Side-chain replacements in a nanobody modelled against a Prevotella maintenance system killer protein

Target, maintenance system killer protein from Prevotella: MKQQVKSAIHLKDVQLFLDECQRKRERVWITALTSKGEIHQYDGWLVQSSHWRAGTHDFLNPVSRQIRKVRDVLIFSINGHPVYI

Starting nanobody, numbered sequentially rather than by an antibody scheme: EVQLVESGGGLVQPGGSLRLSCTTSTSLDNFFSMGWYRQAPGKQRELVASILSRFFPLYADSMKGRFTISRDNARNTVFLEMNNLTTEDTAVYYCNAKRSEGDTEVVDYWGQGTQVTVSS

The predicted pose of the binder on its target:
Amino acid sequence: MKQQVKSAIHLKDVQLFLDECQRKRERVWITALTSKGEIHQYDGWLVQSSHWRAGTHDFLNPVSRQIRKVRDVLIFSINGHPVYI
Amino acid sequence: EVQLVESGGGLVQPGGSLRLSCTTSTSLDNFFSMGWYRQAPGKQRELVASILSRFFPLYADSMKGRFTISRDNARNTVFLEMNNLTTEDTAVYYCNAKRSEGDTEVVDYWGQGTQVTVSS
Repeated sequence: MKQQVKSAIHLKDVQLFLDECQRKRERVWITALTSKGEIHQYDGWLVQSSHWRAGTHDFLNPVSRQIRKVRDVLIFSINGHPVYI
Repeated sequence: EVQLVESGGGLVQPGGSLRLSCTTSTSLDNFFSMGWYRQAPGKQRELVASILSRFFPLYADSMKGRFTISRDNARNTVFLEMNNLTTEDTAVYYCNAKRSEGDTEVVDYWGQGTQVTVSS
């Protein structure tokens, strides 16, 4: 049985958290919708760059060195906490 | 094996304060999220506060301003300071920690809980 945990992180806090993680070089755990409509998990990635006006962040996989751009509004979960608007 | 042990619960009058502690068996730096949830009888377990990574506190809206989460790496301990308690804060409070296991799995660890009772 799935236990629903009422937890919430607001989108503005997501953006603040990601920017701080970039600054501190902290890894993040993100679940987001891709541009192709797929749900992807970015587990333990670094924040490579922040694009405030575009509302996106680039994430870097520290092992594979892949870089992926993610739209902030399409992030559904961050560090184990669901996102709401 | 990861163990989380809560302490500091008890009986307190409305308007009172309590400080909860959660001590882990391993370094806090092994966890990408640590925090506190609570569950009142007949209610769903709900987030109270969490620290994302090592530095970013997150609070449920109803607790903002009254509760403070903090951590002490040297003692492997996360704290929850609760102020201006009301009867609606009565619940079992659980410590939670989240960690990657290997490259692919996120695992939640839970403590046994500590009872907080706010009653006149």

All structures and binding effects described here were computed, and none was measured.

Step 1. Ser50Lys, in the binder's CDR2, ranked far lower than the starting design, which remained the working design. Ser50 had formed a hydrogen bond with target His81, whereas the lysine variant could not be placed reliably on the target. A long, charged side chain probably did not fit where the small hydroxyl had reached the histidine ring.

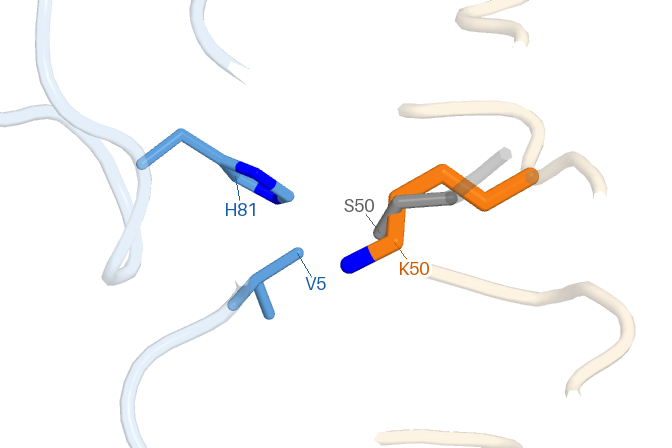
Ser50Lys near target Val5 and His81, with the old side chain gray, the new one orange and target residues blue, as in all close-ups. Each close-up shows one of several predicted models, with close polar atoms joined by dashes; the description keeps to bonds found in a majority of the models.

Step 2. With Ser33Glu in CDR1 and Arg54His in CDR2, predicted affinity decreased, and neither was kept. Glu33 retained serine's hydrogen bond to target His81 and added one to Asn79, while His54 exchanged a salt bridge with target Glu26 for a hydrogen bond. Binder Ser50 and the Phe32 backbone lost their bonds to His81 and Asn79, respectively, so the new contacts may have displaced more useful ones.

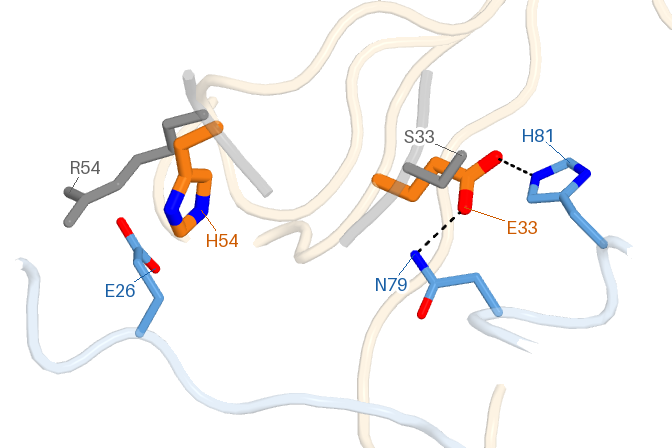
Ser33Glu and Arg54His with target Glu26, Asn79 and His81.

Step 3. Met34Leu in CDR1 and Phe55Asp in CDR2 were together predicted to boost binding, and both entered the working design. Position 34 had no stable target contact with either side chain. Phe55 had lain against target Phe17, Glu20, Cys21, Lys24 and Glu26; Asp55 instead formed a salt bridge with Lys24, despite the like charge of nearby Glu26. This largely charged patch may have suited a carboxylate better than a ring, although the two replacements were not separated.

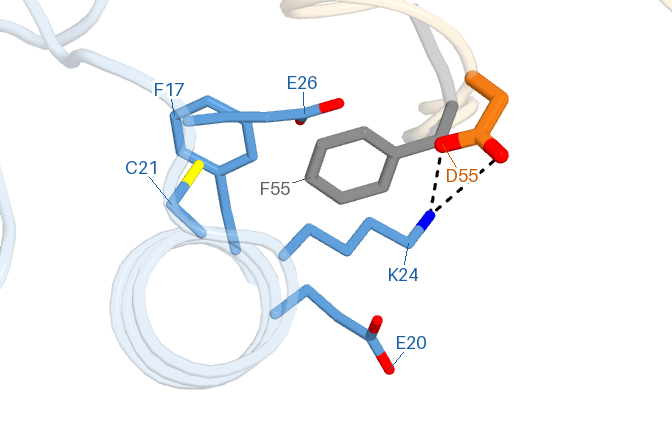
Phe55Asp with target Phe17, Glu20, Cys21, Lys24 and Glu26.

Step 4. The CDR2 pair Ser53Asp and Arg54Glu ranked lower than the working design and was dropped. Ser53 had touched target Phe17 and hydrogen-bonded to Glu26, which Arg54 only grazed. The variant bound in a different modelled orientation, with Asp53 bonded to target Thr31 and Ser77 and Glu54 paired with Lys2. Adding negative charges beside Asp55 plausibly drove the loop away from Glu26.

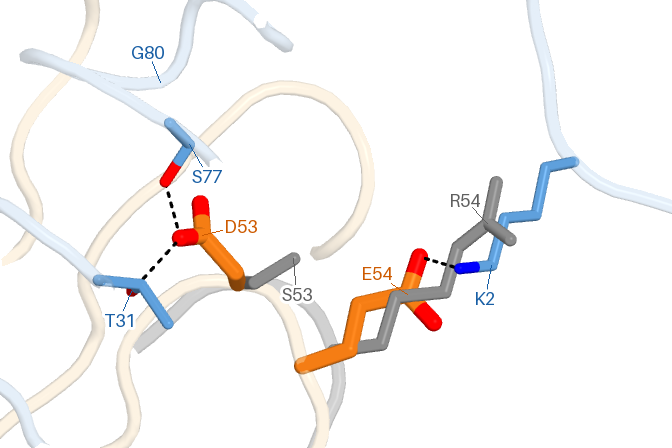
Ser53Asp and Arg54Glu with target Lys2, Thr31, Ser77 and Gly80, the old binder laid onto the new pose.

Step 5. Combining Ser50Asp with Phe56His in CDR2 was predicted to diminish binding sharply, and the working design stood. No dependable complex emerged. Ser50 had bonded to target His81, and Phe56 had covered Leu16, Phe17 and Glu20 on a target helix. A charge at the first site or a more polar ring on the largely hydrophobic second could each have been responsible.

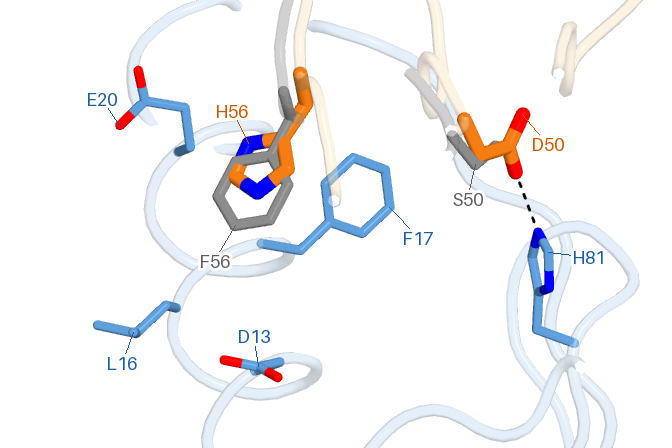
Phe56His and Ser50Asp with target Asp13, Leu16, Phe17, Glu20 and His81.

Step 6. Leu52Ile, in CDR2, ranked far lower and was not retained. Isoleucine kept leucine's contact with target Phe17 and also reached Asn79, while binder Phe56 lost Glu20 and binder Leu58 traded Asp13 for His81. These modest shifts did not explain so large a penalty, though branching closer to the backbone may have strained the loop.

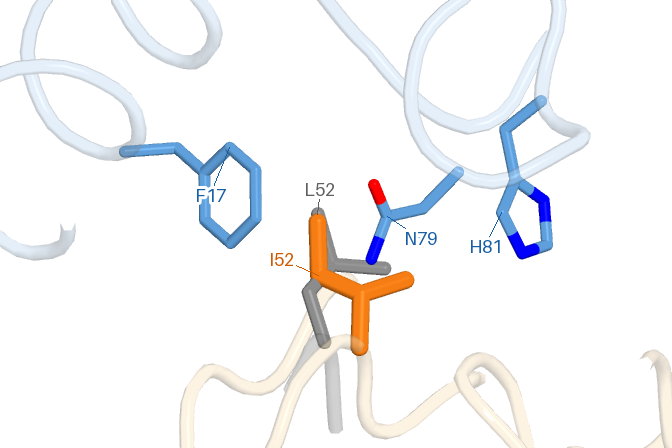
Leu52Ile with target Phe17, Asn79 and His81.

Step 7. Predicted affinity decreased greatly with Ser50Tyr and Asp55Ala, so both were discarded. The replacements removed the serine bonded to target His81 and the carboxylate paired with target Lys24, and the binder's position became uncertain. Crowding by tyrosine would agree with step 1, but the missing salt bridge could also have contributed.

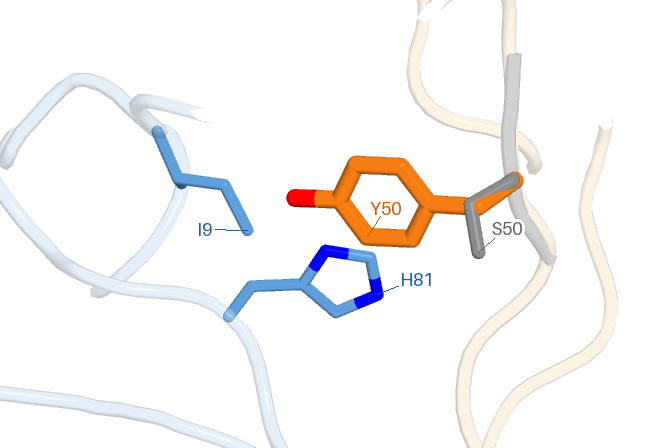
Ser50Tyr with target Ile9 and His81, the variant laid onto the earlier design's pose.

Step 8. Ser50Asn with Ser53Arg ranked far lower, leaving the working design unchanged. The serines had bonded to target His81 and Glu26, respectively, and the variant yielded no trustworthy binding geometry. Arginine could in principle have paired with Glu26, but may have been too long for the site. Every larger residue tried at position 50 had accompanied a steep fall, although only lysine was tested alone.

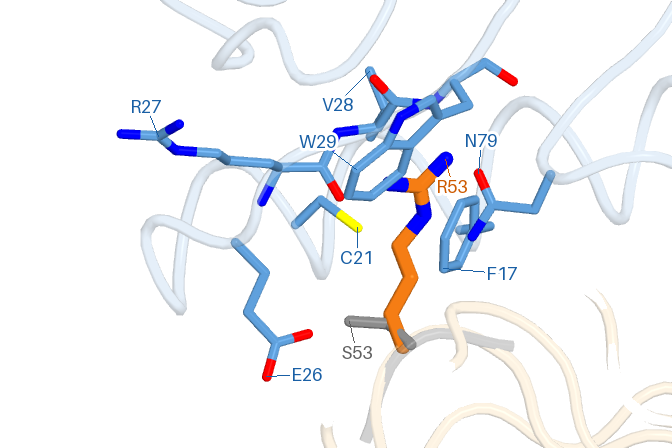
Ser53Arg with target Phe17, Glu26, Arg27, Trp29 and Asn79, the variant laid onto the earlier design's pose.

Step 9. Leu52Met and Asp55Glu were predicted to diminish binding and were not carried forward. Met52 extended beyond target Phe17 to Ile9, Asn79 and His81, while binder Lys98 lost its contact with His81. Glu55 kept the salt bridge to target Lys24 but lay near the negative charge of Glu20 instead of Glu26. The longer, more flexible side chains may have cost more to hold in place than their contacts returned.

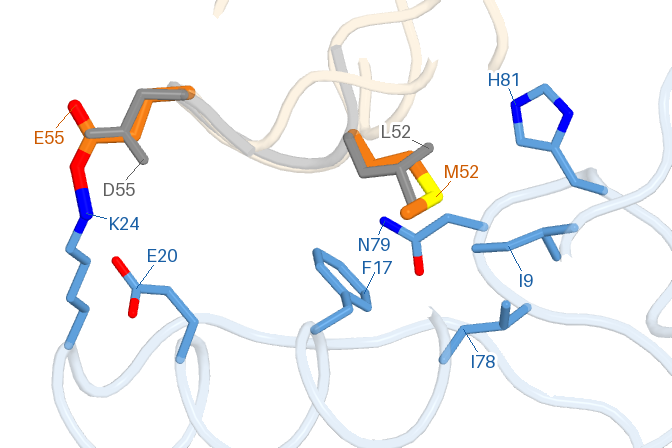
Leu52Met and Asp55Glu with target Ile9, Phe17, Glu20, Lys24, Asn79 and His81.

Step 10. Ser53Asn ranked higher and became part of the working design. Asparagine preserved serine's contact with target Phe17 and hydrogen bond to Glu26, and added bonds to Asn79 and the backbone of Arg27. A compact, neutral amide can both donate and accept hydrogen bonds, which probably suited this cluster of polar groups. The gain came even though binder Ser100 lost its bond to target Trp29.

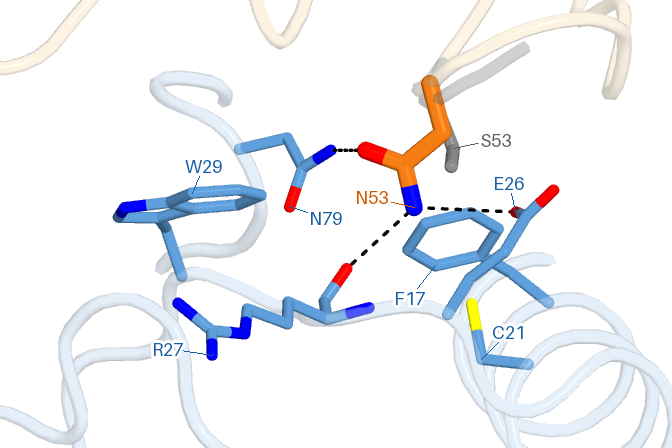
Ser53Asn with target Phe17, Glu26, Arg27, Trp29 and Asn79.

Step 11. With Ser33Thr in CDR1 and Glu105Phe in CDR3, predicted affinity increased, and both were adopted. The hydrogen bond from position 33 moved from target His81 to the backbone of Asn79. Glu105 had made no lasting contact, whereas Phe105 rested against target strand residues Trp29, Ile30, Gln41, Tyr42 and Asp43, and binder Ser100 regained its bond to Trp29. Covering this surface was a plausible source of the gain, but neither replacement was tested alone.

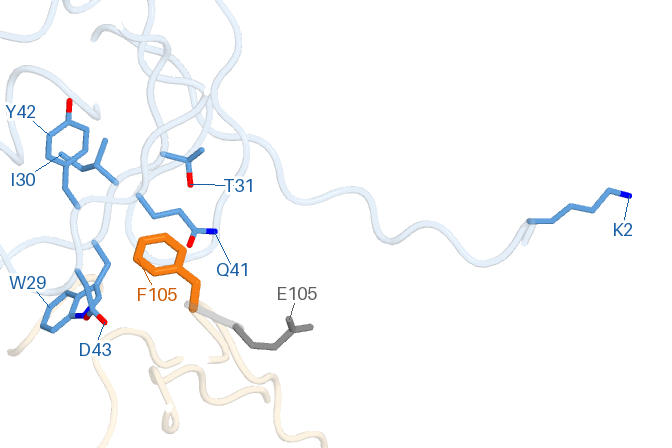
Glu105Phe with target Trp29, Ile30, Gln41, Tyr42 and Asp43.

Step 12. Asn53Phe was predicted to diminish binding strongly, and asparagine was retained. The ring touched target Glu26 and Trp29 but could not reproduce the hydrogen bonds to Glu26, Asn79 and Arg27. Binder Phe105 also lost contact with Trp29 and Ile30. A restored salt bridge between binder Arg54 and Glu26 apparently did not compensate.

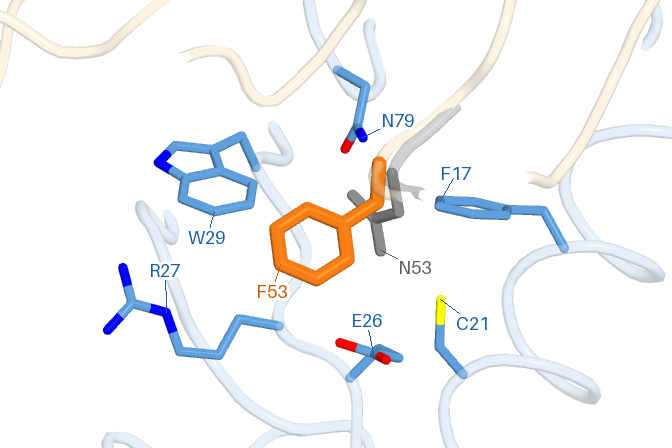
Asn53Phe with target Phe17, Glu26, Arg27, Trp29 and Asn79.

Step 13. Asn53Lys ranked far lower and was set aside. The amide's bonds to target Glu26, Asn79 and Arg27 were given up, and the model settled on no reliable arrangement. Together with the arginine variant in step 8, this suggested that a charge complementary to Glu26 could not make up for excess length.

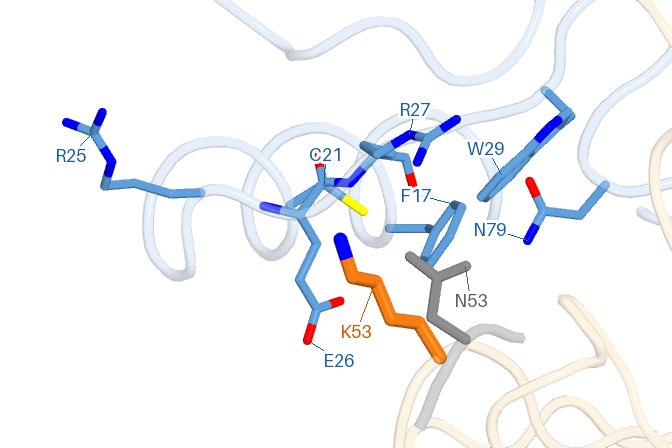
Asn53Lys with target Phe17, Glu26, Arg27 and Asn79, the variant laid onto the earlier design's pose.

Step 14. Lys98Ser, in CDR3, caused a large decrease in predicted affinity and was not kept. Lys98 had rested against target Gly80, and with serine the complex could not be modelled with confidence. That contact alone hardly explained the effect; the long side chain may have filled space beside the glycine or supported the shape of CDR3.

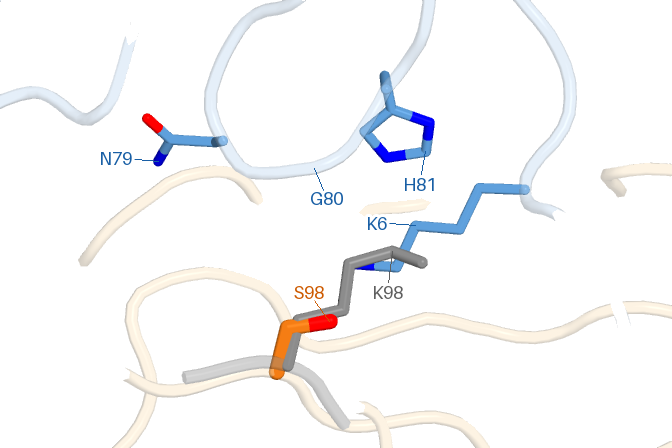
Lys98Ser with target Lys6, Asn79, Gly80 and His81.

Step 15. Phe56Tyr with Phe105Leu ranked about level with the working design, which was left as it was. Tyr56 kept target Phe17 and Glu20 but lost Leu16, and Leu105 kept target Trp29, Gln41 and Asp43 but lost Ile30 and Tyr42. Both sites seemed to tolerate another largely hydrophobic side chain, although opposing effects could have cancelled.

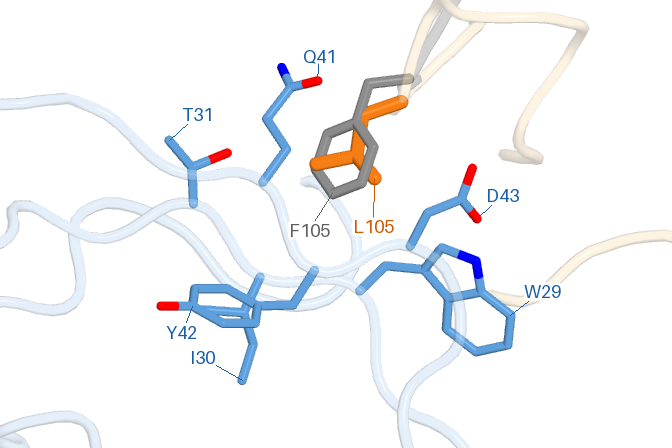
Phe105Leu with target Trp29, Ile30, Gln41, Tyr42 and Asp43.

Step 16. For Leu52Glu with Phe56Trp, predicted affinity decreased steeply, and both were rejected. The original residues had shared the ring of target Phe17, with Phe56 also contacting Leu16 and Glu20; the variant had no well-defined placement. Burying a carboxylate against Phe17 would be costly, and tryptophan may have been too bulky, but their effects could not be told apart.

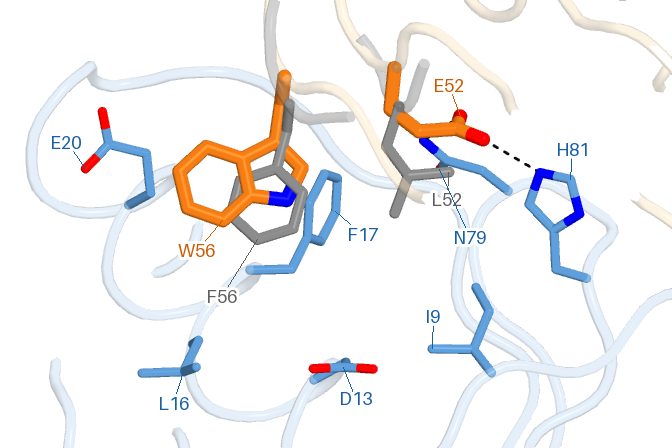
Phe56Trp and Leu52Glu with target Ile9, Leu16, Phe17, Glu20 and His81.

Step 17. The CDR3 replacements Ser100Thr and Phe105Tyr ranked lower and were not adopted. Thr100 maintained the hydrogen bond to target Trp29, but Tyr105 held none of phenylalanine's contacts with the target strands. Binder Val106 and Trp110 also lost target Gly80 and Val5, respectively. Either the added hydroxyl or the branched threonine may have shifted the loop.

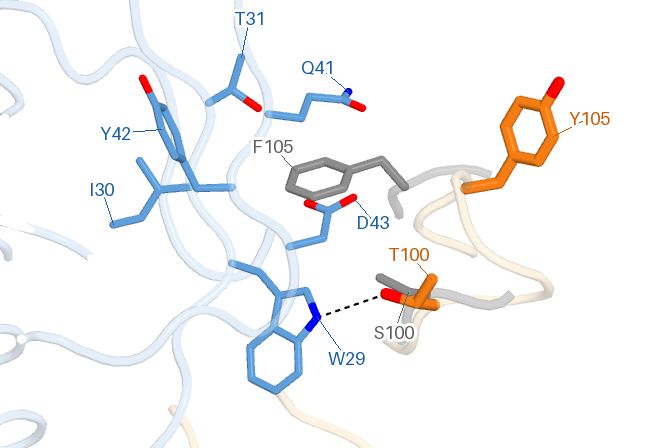
Phe105Tyr and Ser100Thr with target Trp29, Ile30, Gln41, Tyr42 and Asp43.

Step 18. Phe32Tyr, in CDR1, was predicted to diminish binding greatly, so phenylalanine stayed. Tyrosine kept the contacts with target Trp29 and Asn79, including the backbone hydrogen bond, so local contacts did not explain the result. Further away, binder framework residues Tyr37, Gln44 and Arg45 lost contacts with target Ser7, Gln4 and Val5, respectively, perhaps because accommodating the hydroxyl shifted the whole binder slightly.

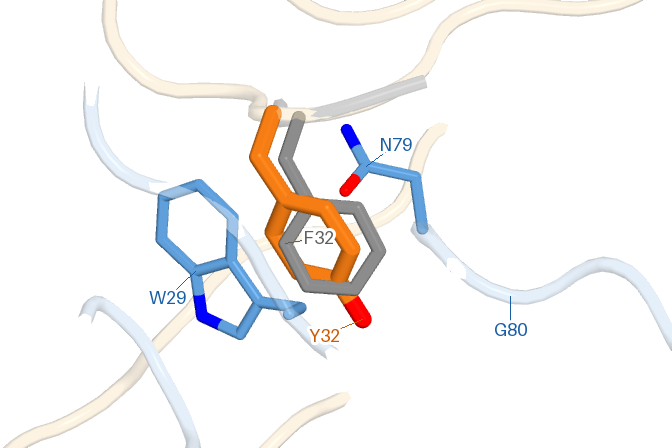
Phe32Tyr with target Trp29, Asn79 and Gly80.

Step 19. Ser100Asn with Phe105Glu ranked lower, and the working design was kept. Asn100 retained the bond to target Trp29 and added one to Asp43, but Glu105 made no persistent contact. As in step 17, binder Val106 and Trp110 lost target Gly80 and Val5. An extra hydrogen bond apparently could not replace hydrophobic coverage, and Asp43 may have repelled the glutamate.

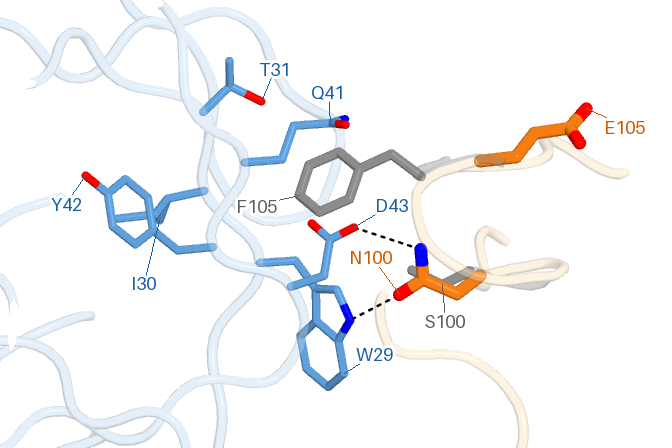
Phe105Glu and Ser100Asn with target Trp29, Ile30, Gln41, Tyr42 and Asp43.

The best design was that of step 11, carrying Ser33Thr, Met34Leu, Ser53Asn, Phe55Asp and Glu105Phe. It ranked far higher than the starting nanobody, and its interface was predicted with confidence.

Final sequence: EVQLVESGGGLVQPGGSLRLSCTTSTSLDNFFTLGWYRQAPGKQRELVASILNRDFPLYADSMKGRFTISRDNARNTVFLEMNNLTTEDTAVYYCNAKRSEGDTFVVDYWGQGTQVTVSS

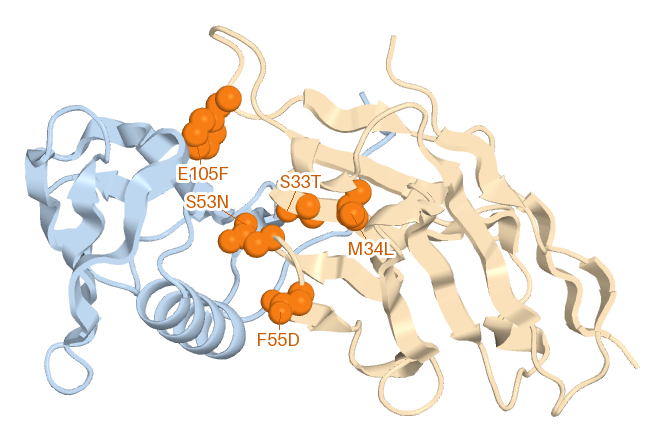
The final complex, with the target pale blue, the binder pale orange and side chains differing from the start shown as orange spheres.

Overall, the predictions favored hydrophobic binder residues at two target surfaces: Leu52 and Phe56 on the helix around Phe17, and Phe32 and Phe105 around Trp29. Tyrosine at 56 and leucine at 105 were tolerated together. At the polar sites they favored short side chains: Ser50 for target His81, Asn53 for Glu26, Asn79 and the Arg27 backbone, and, on evidence from paired replacements, Thr33 for the Asn79 backbone and Asp55 for Lys24. Binder Lys98 beside target Gly80 was best preserved, as were, by inference, the framework contacts with target Gln4 to Ser7.

The predictions argued against larger residues at binder position 50, bulky or charged ones at 53, shortening Lys98 to serine, and departures from leucine at 52 or phenylalanine at 32, even conservative ones. Tyrosine and glutamate at 105 appeared only in lower-ranked pairs. Close fit and well-matched hydrogen bonds seemed to matter more to this target than simply adding contacts.